Interviewer: An aspartate sits beside a patch of leucines on our target, a TUG ubiquitin-like domain-containing protein from Onchocercidae.

The target sequence is: MNSVTVICPNSRRCVVKVTPSTQLRKILEEACLKQGFDISTHHLKHQNHTLDLALPFRLTGLPNNATVEMVQSTNVVGGVPVQIHIALQVCL

The starting minibinder is: QRFILSIEKVTVTVAPEEAFLIEQINSKADSLQTAVNEGDKDETRENLDQILELIEFLLKKTDNEELKRILREMIKLFEEFKKIFLS

Predicted structure:
Amino acid sequence: MNSVTVICPNSRRCVVKVTPSTQLRKILEEACLKQGFDISTHHLKHQNHTLDLALPFRLTGLPNNATVEMVQSTNVVGGVPVQIHIALQVCL
Amino acid sequence: QRFILSIEKVTVTVAPEEAFLIEQINSKADSLQTAVNEGDKDETRENLDQILELIEFLLKKTDNEELKRILREMIKLFEEFKKIFLS
Repeated sequence: MNSVTVICPNSRRCVVKVTPSTQLRKILEEACLKQGFDISTHHLKHQNHTLDLALPFRLTGLPNNATVEMVQSTNVVGGVPVQIHIALQVCL
Repeated sequence: QRFILSIEKVTVTVAPEEAFLIEQINSKADSLQTAVNEGDKDETRENLDQILELIEFLLKKTDNEELKRILREMIKLFEEFKKIFLS
């Protein structure tokens, strides 16, 4: 059984059961319903990364029993610089 | 002879949720190298398929033309690798 723990703004923890195909939006919805938060004003973060709510759990790379944070959404977010670095070497 | 697939180290400005996915792609690429070095073809295919799935997810969602160009080049290179190494 796979699950994700959501840390809510009130510091309470909500454990949500997931399958590999569960979208993160569903996780947020369940935590919001259980703890009394408005889904339209909240989003999910993991280790200071904003998570895409359309992403299925299997593509997040999160381990079983991972912890994510429910945080209140802000209106303005600028772009984030990221590095793409891929090098693959194969001996034939 | 060595087959080398590389994308130059490139810094691109993206939306916050795109940053997470790019970091996952980078991480999976490292896992792919390890699987290739160990000769584990099943793990190699699994990592490669996950990388391509992440790239396709981003490509469908992003409005960033610079990121789209990079993602398309990555698809081309990884599909070439797949044909050469896993066929």

How do they meet?

Designer: Structures and outcomes here are computed, not measured, with each effect reflecting how a model rates the interface. The binder's strand pairs with the target's extended stretch from Val80 to Leu92, while its first two helices cover target Asp52, Leu55 and Leu59. Mutations are always in the binder, and each candidate builds on the template, the best design so far.

Interviewer: What does Glu8Thr/Leu21Met/Phe57Leu do?

Designer: Glu8 grazes target Ile84, Leu21 rests on target Leu55, and Phe57 covers target Asp52, Ala54 and Leu55. Predicted binding is weaker. No reliable pose emerges, so blaming the lost ring is only a guess.

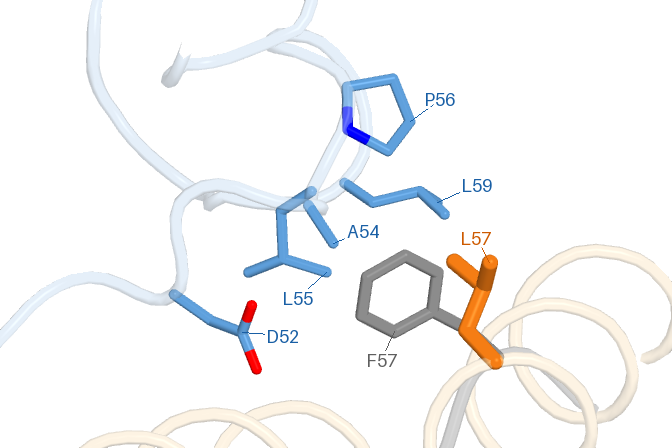
Phe57Leu, old side chain gray and new orange, with target Asp52, Ala54 and Leu55 in blue. Throughout, dashed lines are the polar contacts of just the one model drawn; some don't hold up in repeat predictions, and the text doesn't count them.

Interviewer: And Gln24Thr/Leu32Tyr/Lys61Tyr?

Designer: Gln24 hydrogen-bonds to target Thr60's backbone, Leu32 meets target Leu88, and Lys61 forms a salt bridge with target Asp52. The set is expected to hurt. Its placement is uncertain, though losing both polar links could contribute.

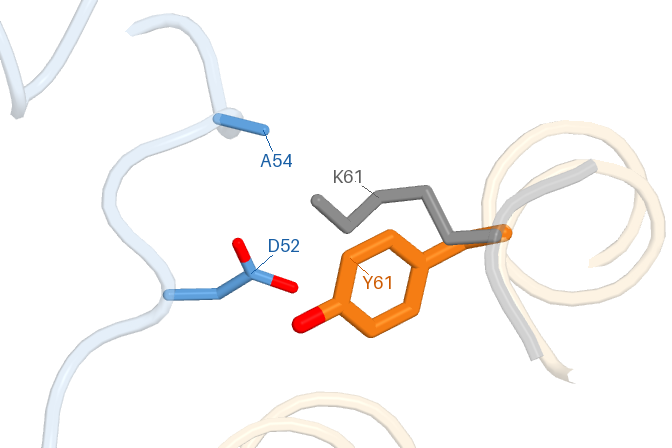
Lys61Tyr beside target Asp52 and Ala54.

Interviewer: What about Glu17Ser/Ala29Thr/Lys61Arg?

Designer: Glu17 touches target Thr50 and Asp52, Ala29 touches target Ile86, and Lys61 pairs with that aspartate. Predicted binding is stronger, making this the template. Those contacts persist, and Arg61 also reaches target Ala54. Serine may relieve repulsion between two acids, but no mutation is isolated.

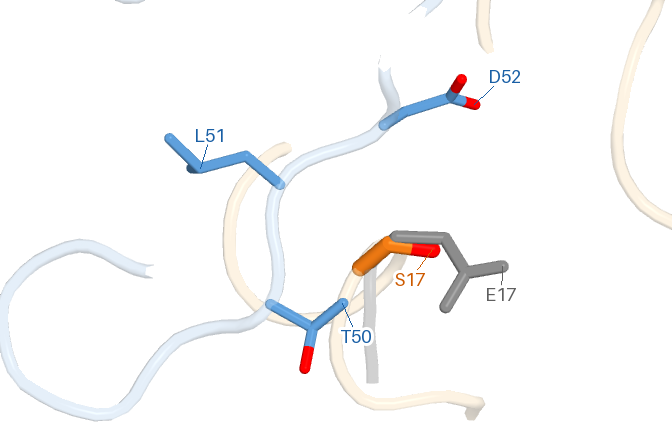
Glu17Ser beside target Thr50, Leu51 and Asp52.

Interviewer: How does Val12Ile/Val14Trp fare?

Designer: The valines pair through their backbones with target Val82 and Val80. Predicted binding is about level, so the template stays. Both replacements lie against target Gly79, and Trp14 also against Gly78, perhaps trading strand pairing for packing.

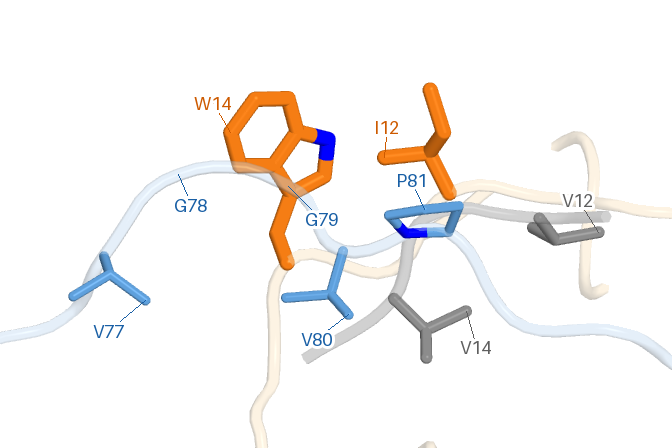
Val12Ile/Val14Trp near target Gly78 and Gly79, with the old binder overlaid on the new pose.

Interviewer: And Glu53Lys/Leu54Glu, in the second helix?

Designer: Glu53 forms a salt bridge with target Arg58, and both original residues touch target Leu59. Predicted binding is far weaker, with no dependable pose. Plausibly, lysine repels the arginine while glutamate puts charge against a greasy surface.

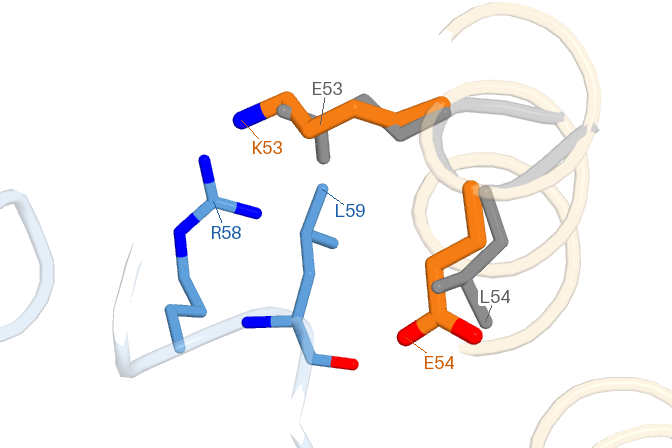
Glu53Lys/Leu54Glu overlaid on the earlier pose, near target Arg58 and Leu59.

Interviewer: What comes of Ser6Ala/Lys9Asn/Phe81Met?

Designer: Ser6 brushes target Ala87, Lys9 lies on target Gln83 and His85, and Phe81 on target Leu88 and Val90. Predicted binding hardly moves, and the template stands. Asn9 hydrogen-bonds to target Gln83 while Met81 makes only faint contact, so gains and losses may cancel.

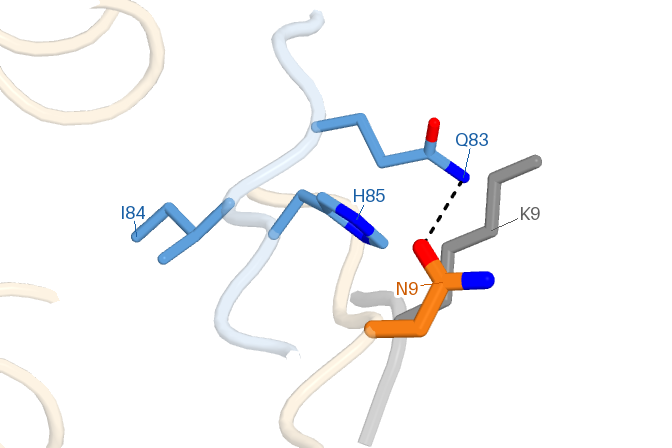
Lys9Asn beside target Gln83 and His85.

Interviewer: And Gln50Met alone?

Designer: Gln50 has no lasting contact with the target. The mutation is expected to help and joins the template. Met50 reaches target Leu59, probably extending the hydrophobic cover with its flexible, nonpolar chain.

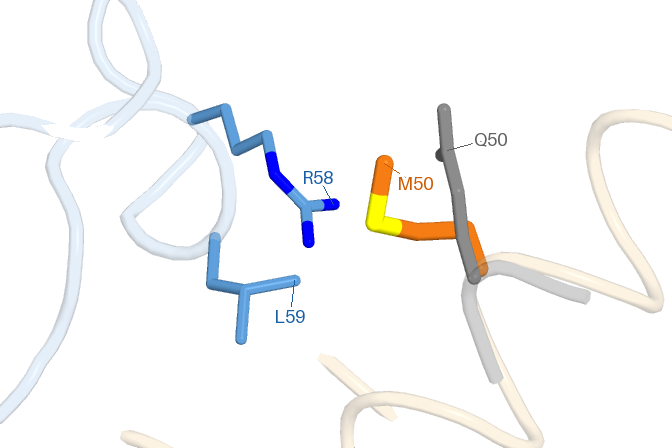
Gln50Met beside target Arg58 and Leu59.

Interviewer: What happens with Ser6Lys/Leu32Phe?

Designer: Ser6 sits against target Ala87, and Leu32 against target Leu88. Predicted binding is stronger, so both are kept. Phe32 meets target Ala87, while Lys6 pairs with target Leu88's backbone and leans on Val90. The strand's register, meaning which residues face each other, shifts by one: binder Arg2, Ile4 and Lys6 take over pairing from Gln1, Phe3 and Leu5. That realignment may explain the gain.

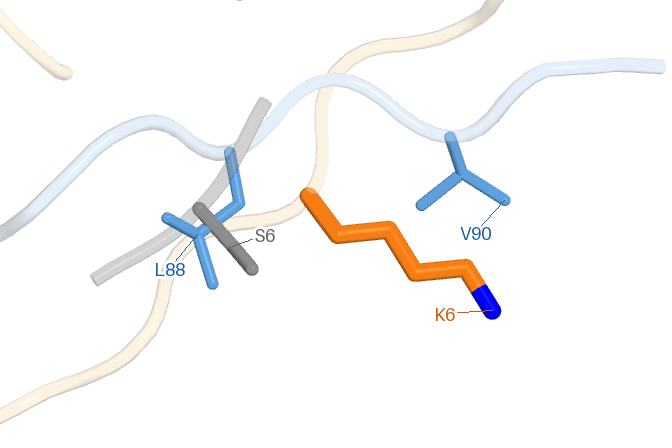
Ser6Lys near target Leu88 and Val90, with the old binder overlaid on the new pose.

Interviewer: How about Leu21Ile/Leu77Met?

Designer: Leu21 touches target Leu55, while Leu77 skims target Ile86, Ala87 and Leu88. The pair is expected to help and carries forward. Ile21 keeps its partner and Met77 settles onto target Ala87, suggesting a closer hydrophobic fit.

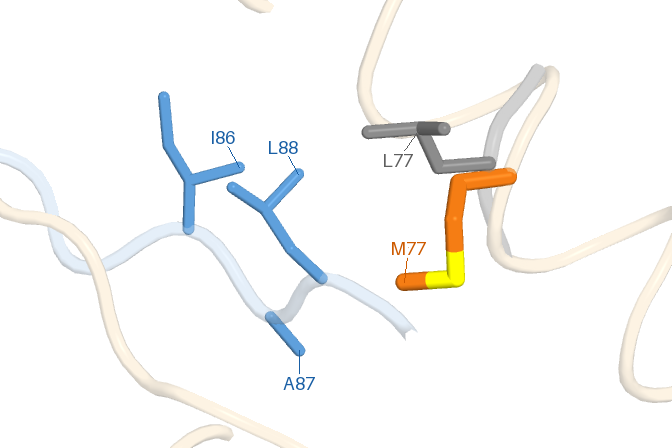
Leu77Met beside target Ile86, Ala87 and Leu88.

Interviewer: And Ile4Thr/Glu8Gln/Val10Ile?

Designer: These strand positions pair with target Val90, Ile86 and Ile84, respectively. Predicted binding is much the same, leaving the template in place. Thr4 loses isoleucine's contact with target Leu92, but the backbone bonds survive, which may be why little changes.

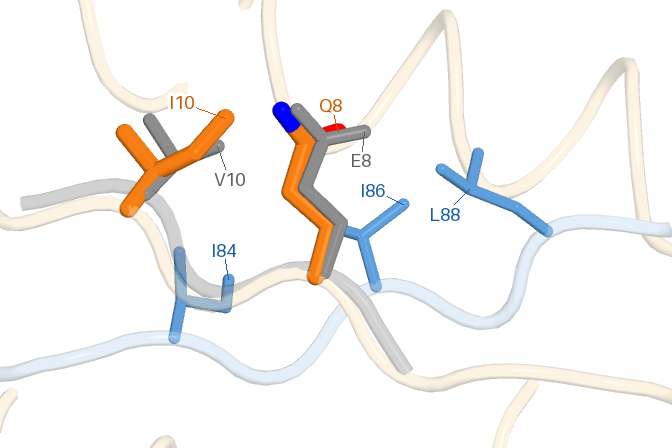
Glu8Gln/Val10Ile beside target Ile84, Ile86 and Leu88.

Interviewer: What does Asn26Phe/Phe78Met do?

Designer: Asn26 hydrogen-bonds to the backbone of target Gln83 and His85, while Phe78 has no steady partner. Predicted binding is weaker. Phe26 rests on target Ile84 and Ile86, Met78 grazes target Leu88, and the strand slips to its earlier register. A phenyl ring cannot replace the amide's hydrogen bonds, a likely part of the cost.

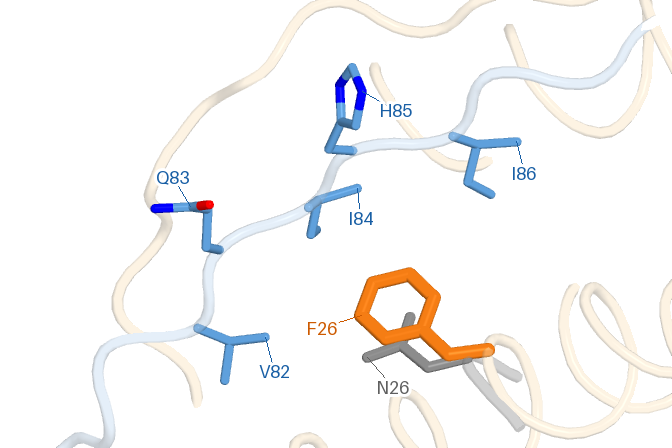
Asn26Phe beside target Gln83, Ile84, His85 and Ile86.

Interviewer: And Ile7Tyr/Phe20Ile?

Designer: Ile7 touches target His85 and Ala87, and Phe20 nestles among target His49, Leu51, Leu55 and Thr60. This is expected to hurt greatly. With no trustworthy pose, I can only suggest that isoleucine underfills the ring's space or tyrosine crowds the strand.

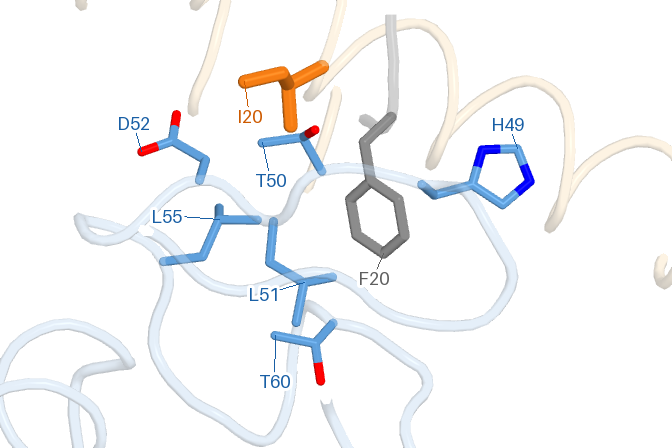
Phe20Ile among target His49, Leu51, Leu55 and Thr60.

Interviewer: What about Lys6Ser/Thr29Ala?

Designer: Lys6 pairs with target Leu88, and Thr29 now touches target His85. With the starting residues restored, predicted binding is weaker. Ser6 only brushes target Ile86 and Ala87, Ala29 meets Ile86, and the old register returns. This suggests lysine supports the newer alignment, though position 29 changes too.

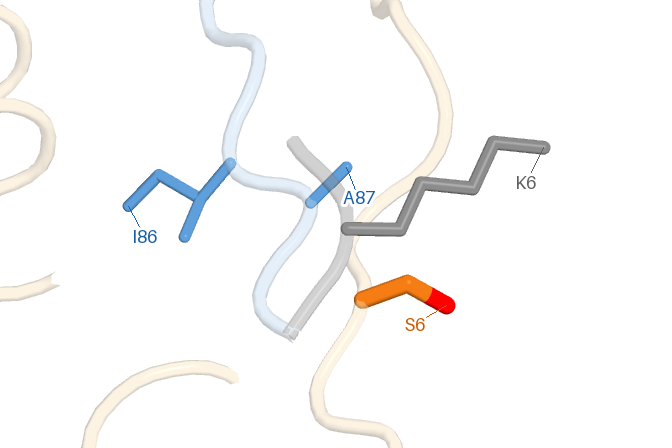
Lys6Ser near target Ile86 and Ala87, with the old binder overlaid on the new pose.

Interviewer: How does Glu8Gln/Val10Ile/Ala19Val fare?

Designer: Glu8 and Val10 pair with target Ile86 and Ile84, while Ala19 scarcely reaches target Val82. Predicted binding is stronger, and all three enter the template. The pairing holds, and Val19 meets target Val80. That added packing may be responsible, but the earlier candidate sharing these strand mutations also carries Ile4Thr, which could mask their benefit.

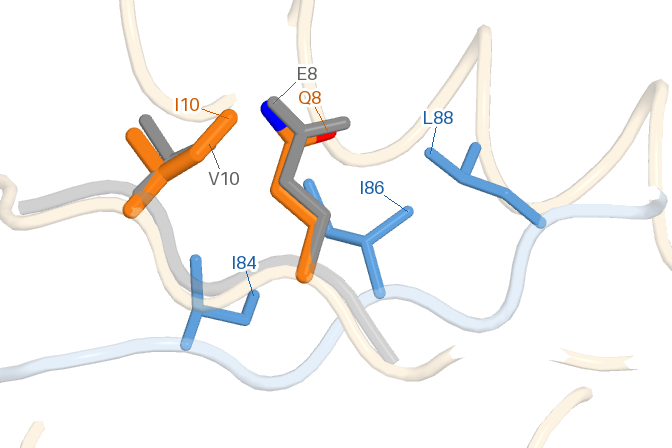
Glu8Gln/Val10Ile against target Ile84, Ile86 and Leu88.

Interviewer: And Arg61Pro?

Designer: Arg61 forms the salt bridge to target Asp52 and touches target Ala54. Predicted binding is far weaker. Proline makes no stable contact, and binder Ser17 and Phe57 also lose the aspartate. Both the missing charge and proline's tendency to disrupt helices probably matter.

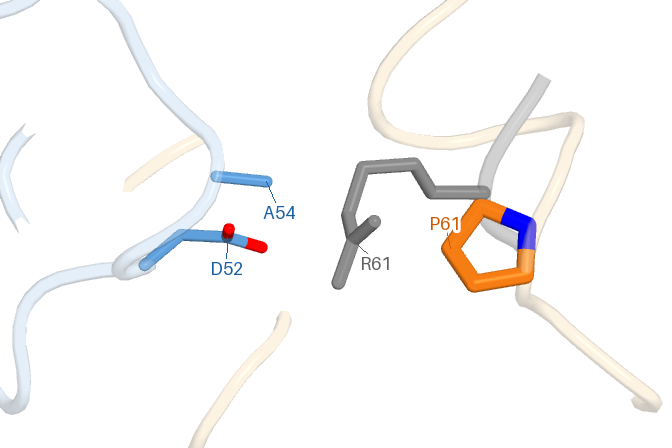
Arg61Pro beside target Asp52 and Ala54.

Interviewer: What about Glu73Arg?

Designer: Glu73 has no regular target partner. The charge reversal is expected to make little difference and is not kept. Arg73 just grazes target Ile86, so the position seems peripheral.

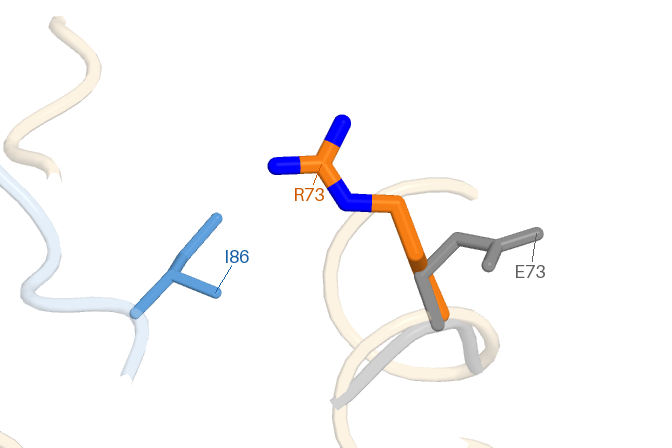
Glu73Arg near target Ile86.

Interviewer: And Leu71Asp?

Designer: Leu71 lightly touches target Ile84. Predicted binding is essentially unchanged, and the template stays. Asp71 has no persistent contact, and presumably there is little to lose at the interface here.

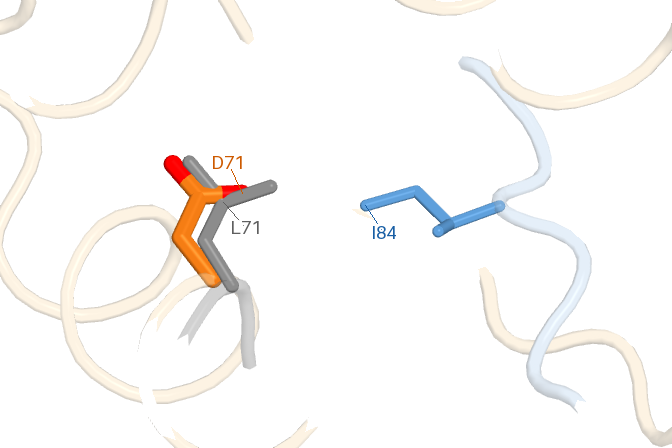
Leu71Asp near target Ile84.

Interviewer: What comes of Ile22Val/Ile84Met?

Designer: Ile22 lies against target Val82 and Ile84, while the binder's own Ile84 has no steady target contact. Predicted binding is similar, so neither is adopted. Val22 keeps both partners and Met84 gains none, suggesting a smaller branched residue suffices at 22.

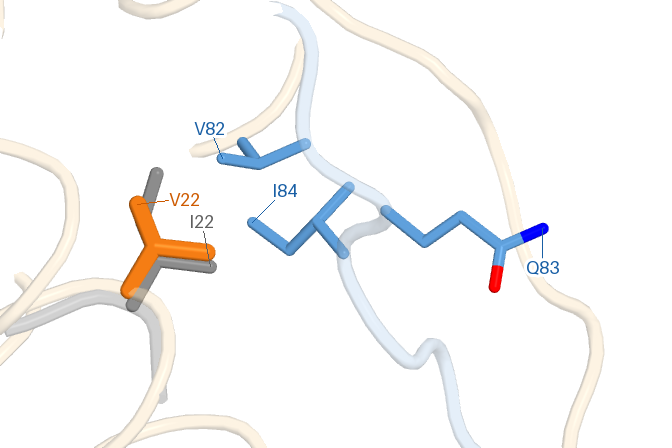
Ile22Val beside target Val82 and Ile84.

Interviewer: And Glu53Val/Phe57Tyr/Phe81Ala?

Designer: Glu53 pairs with target Arg58, Phe57 spans target Asp52, Ala54, Leu55 and Leu59, and Phe81 now only skims target Gln89. Together the mutations are expected to hurt badly. Tyr57 gains hydrogen bonds to target Asp52 and Leu55's backbone, and Ala81 still skims Gln89. Val53 keeps target Leu59 but forfeits the salt bridge. That loss may outweigh the new bonds, although the hydroxyl could also disturb nearby packing.

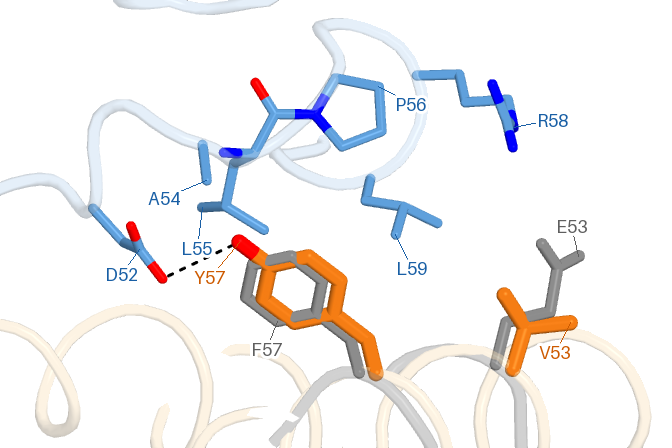
Glu53Val/Phe57Tyr beside target Asp52, Leu55, Arg58 and Leu59.

Interviewer: Which design comes out best overall?

Designer: The template carrying Ser6Lys/Glu8Gln/Val10Ile/Glu17Ser/Ala19Val/Leu21Ile/Ala29Thr/Leu32Phe/Gln50Met/Lys61Arg/Leu77Met. Its predicted binding is far stronger than the starting design's, and its interface is modelled confidently. Binder Phe32, Met50 and Met77 no longer show steady contacts there, so their roles are less certain.

Its sequence is: QRFILKIQKITVTVAPSEVFIIEQINSKTDSFQTAVNEGDKDETRENLDMILELIEFLLKRTDNEELKRILREMIKMFEEFKKIFLS

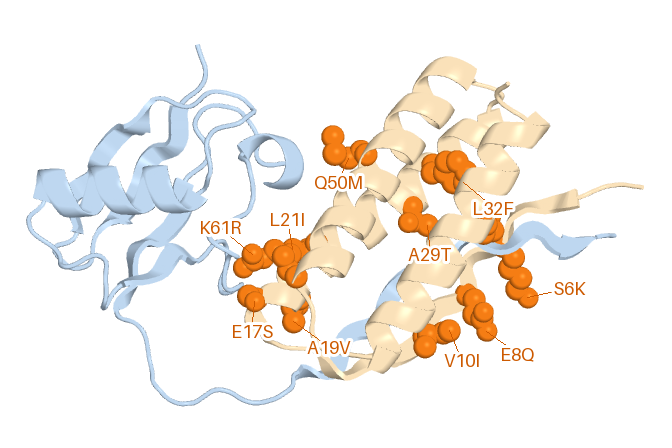
The final complex, target pale blue and binder pale orange, with side chains that differ from the start as orange spheres.

Interviewer: So what does this target want from a binder?

Designer: The predictions favor a strand pairing with target Val80 through Leu92 by way of the binder's even positions from 2 to 14, with lysine at 6. Alongside it, they favor branched hydrophobic residues at binder 19 and 22, and asparagine at 26 to hydrogen-bond with the target's backbone.

On the leucine patch, they favor phenylalanines at binder 20 and 57, with nonpolar side chains at 21, 50 and 54. Complementary charges frame that packing: binder Glu53 for target Arg58, and binder Arg61 for target Asp52, with a small neutral residue nearby at 17.

Binder positions 71 and 73 appear tolerant. The clearest thing to avoid is proline at 61. On the less direct evidence of combined mutations, the predictions also disfavor removing the acid at 53, putting charge at 54, replacing the rings at 20 and 57 with smaller side chains, and giving up the amide at 26.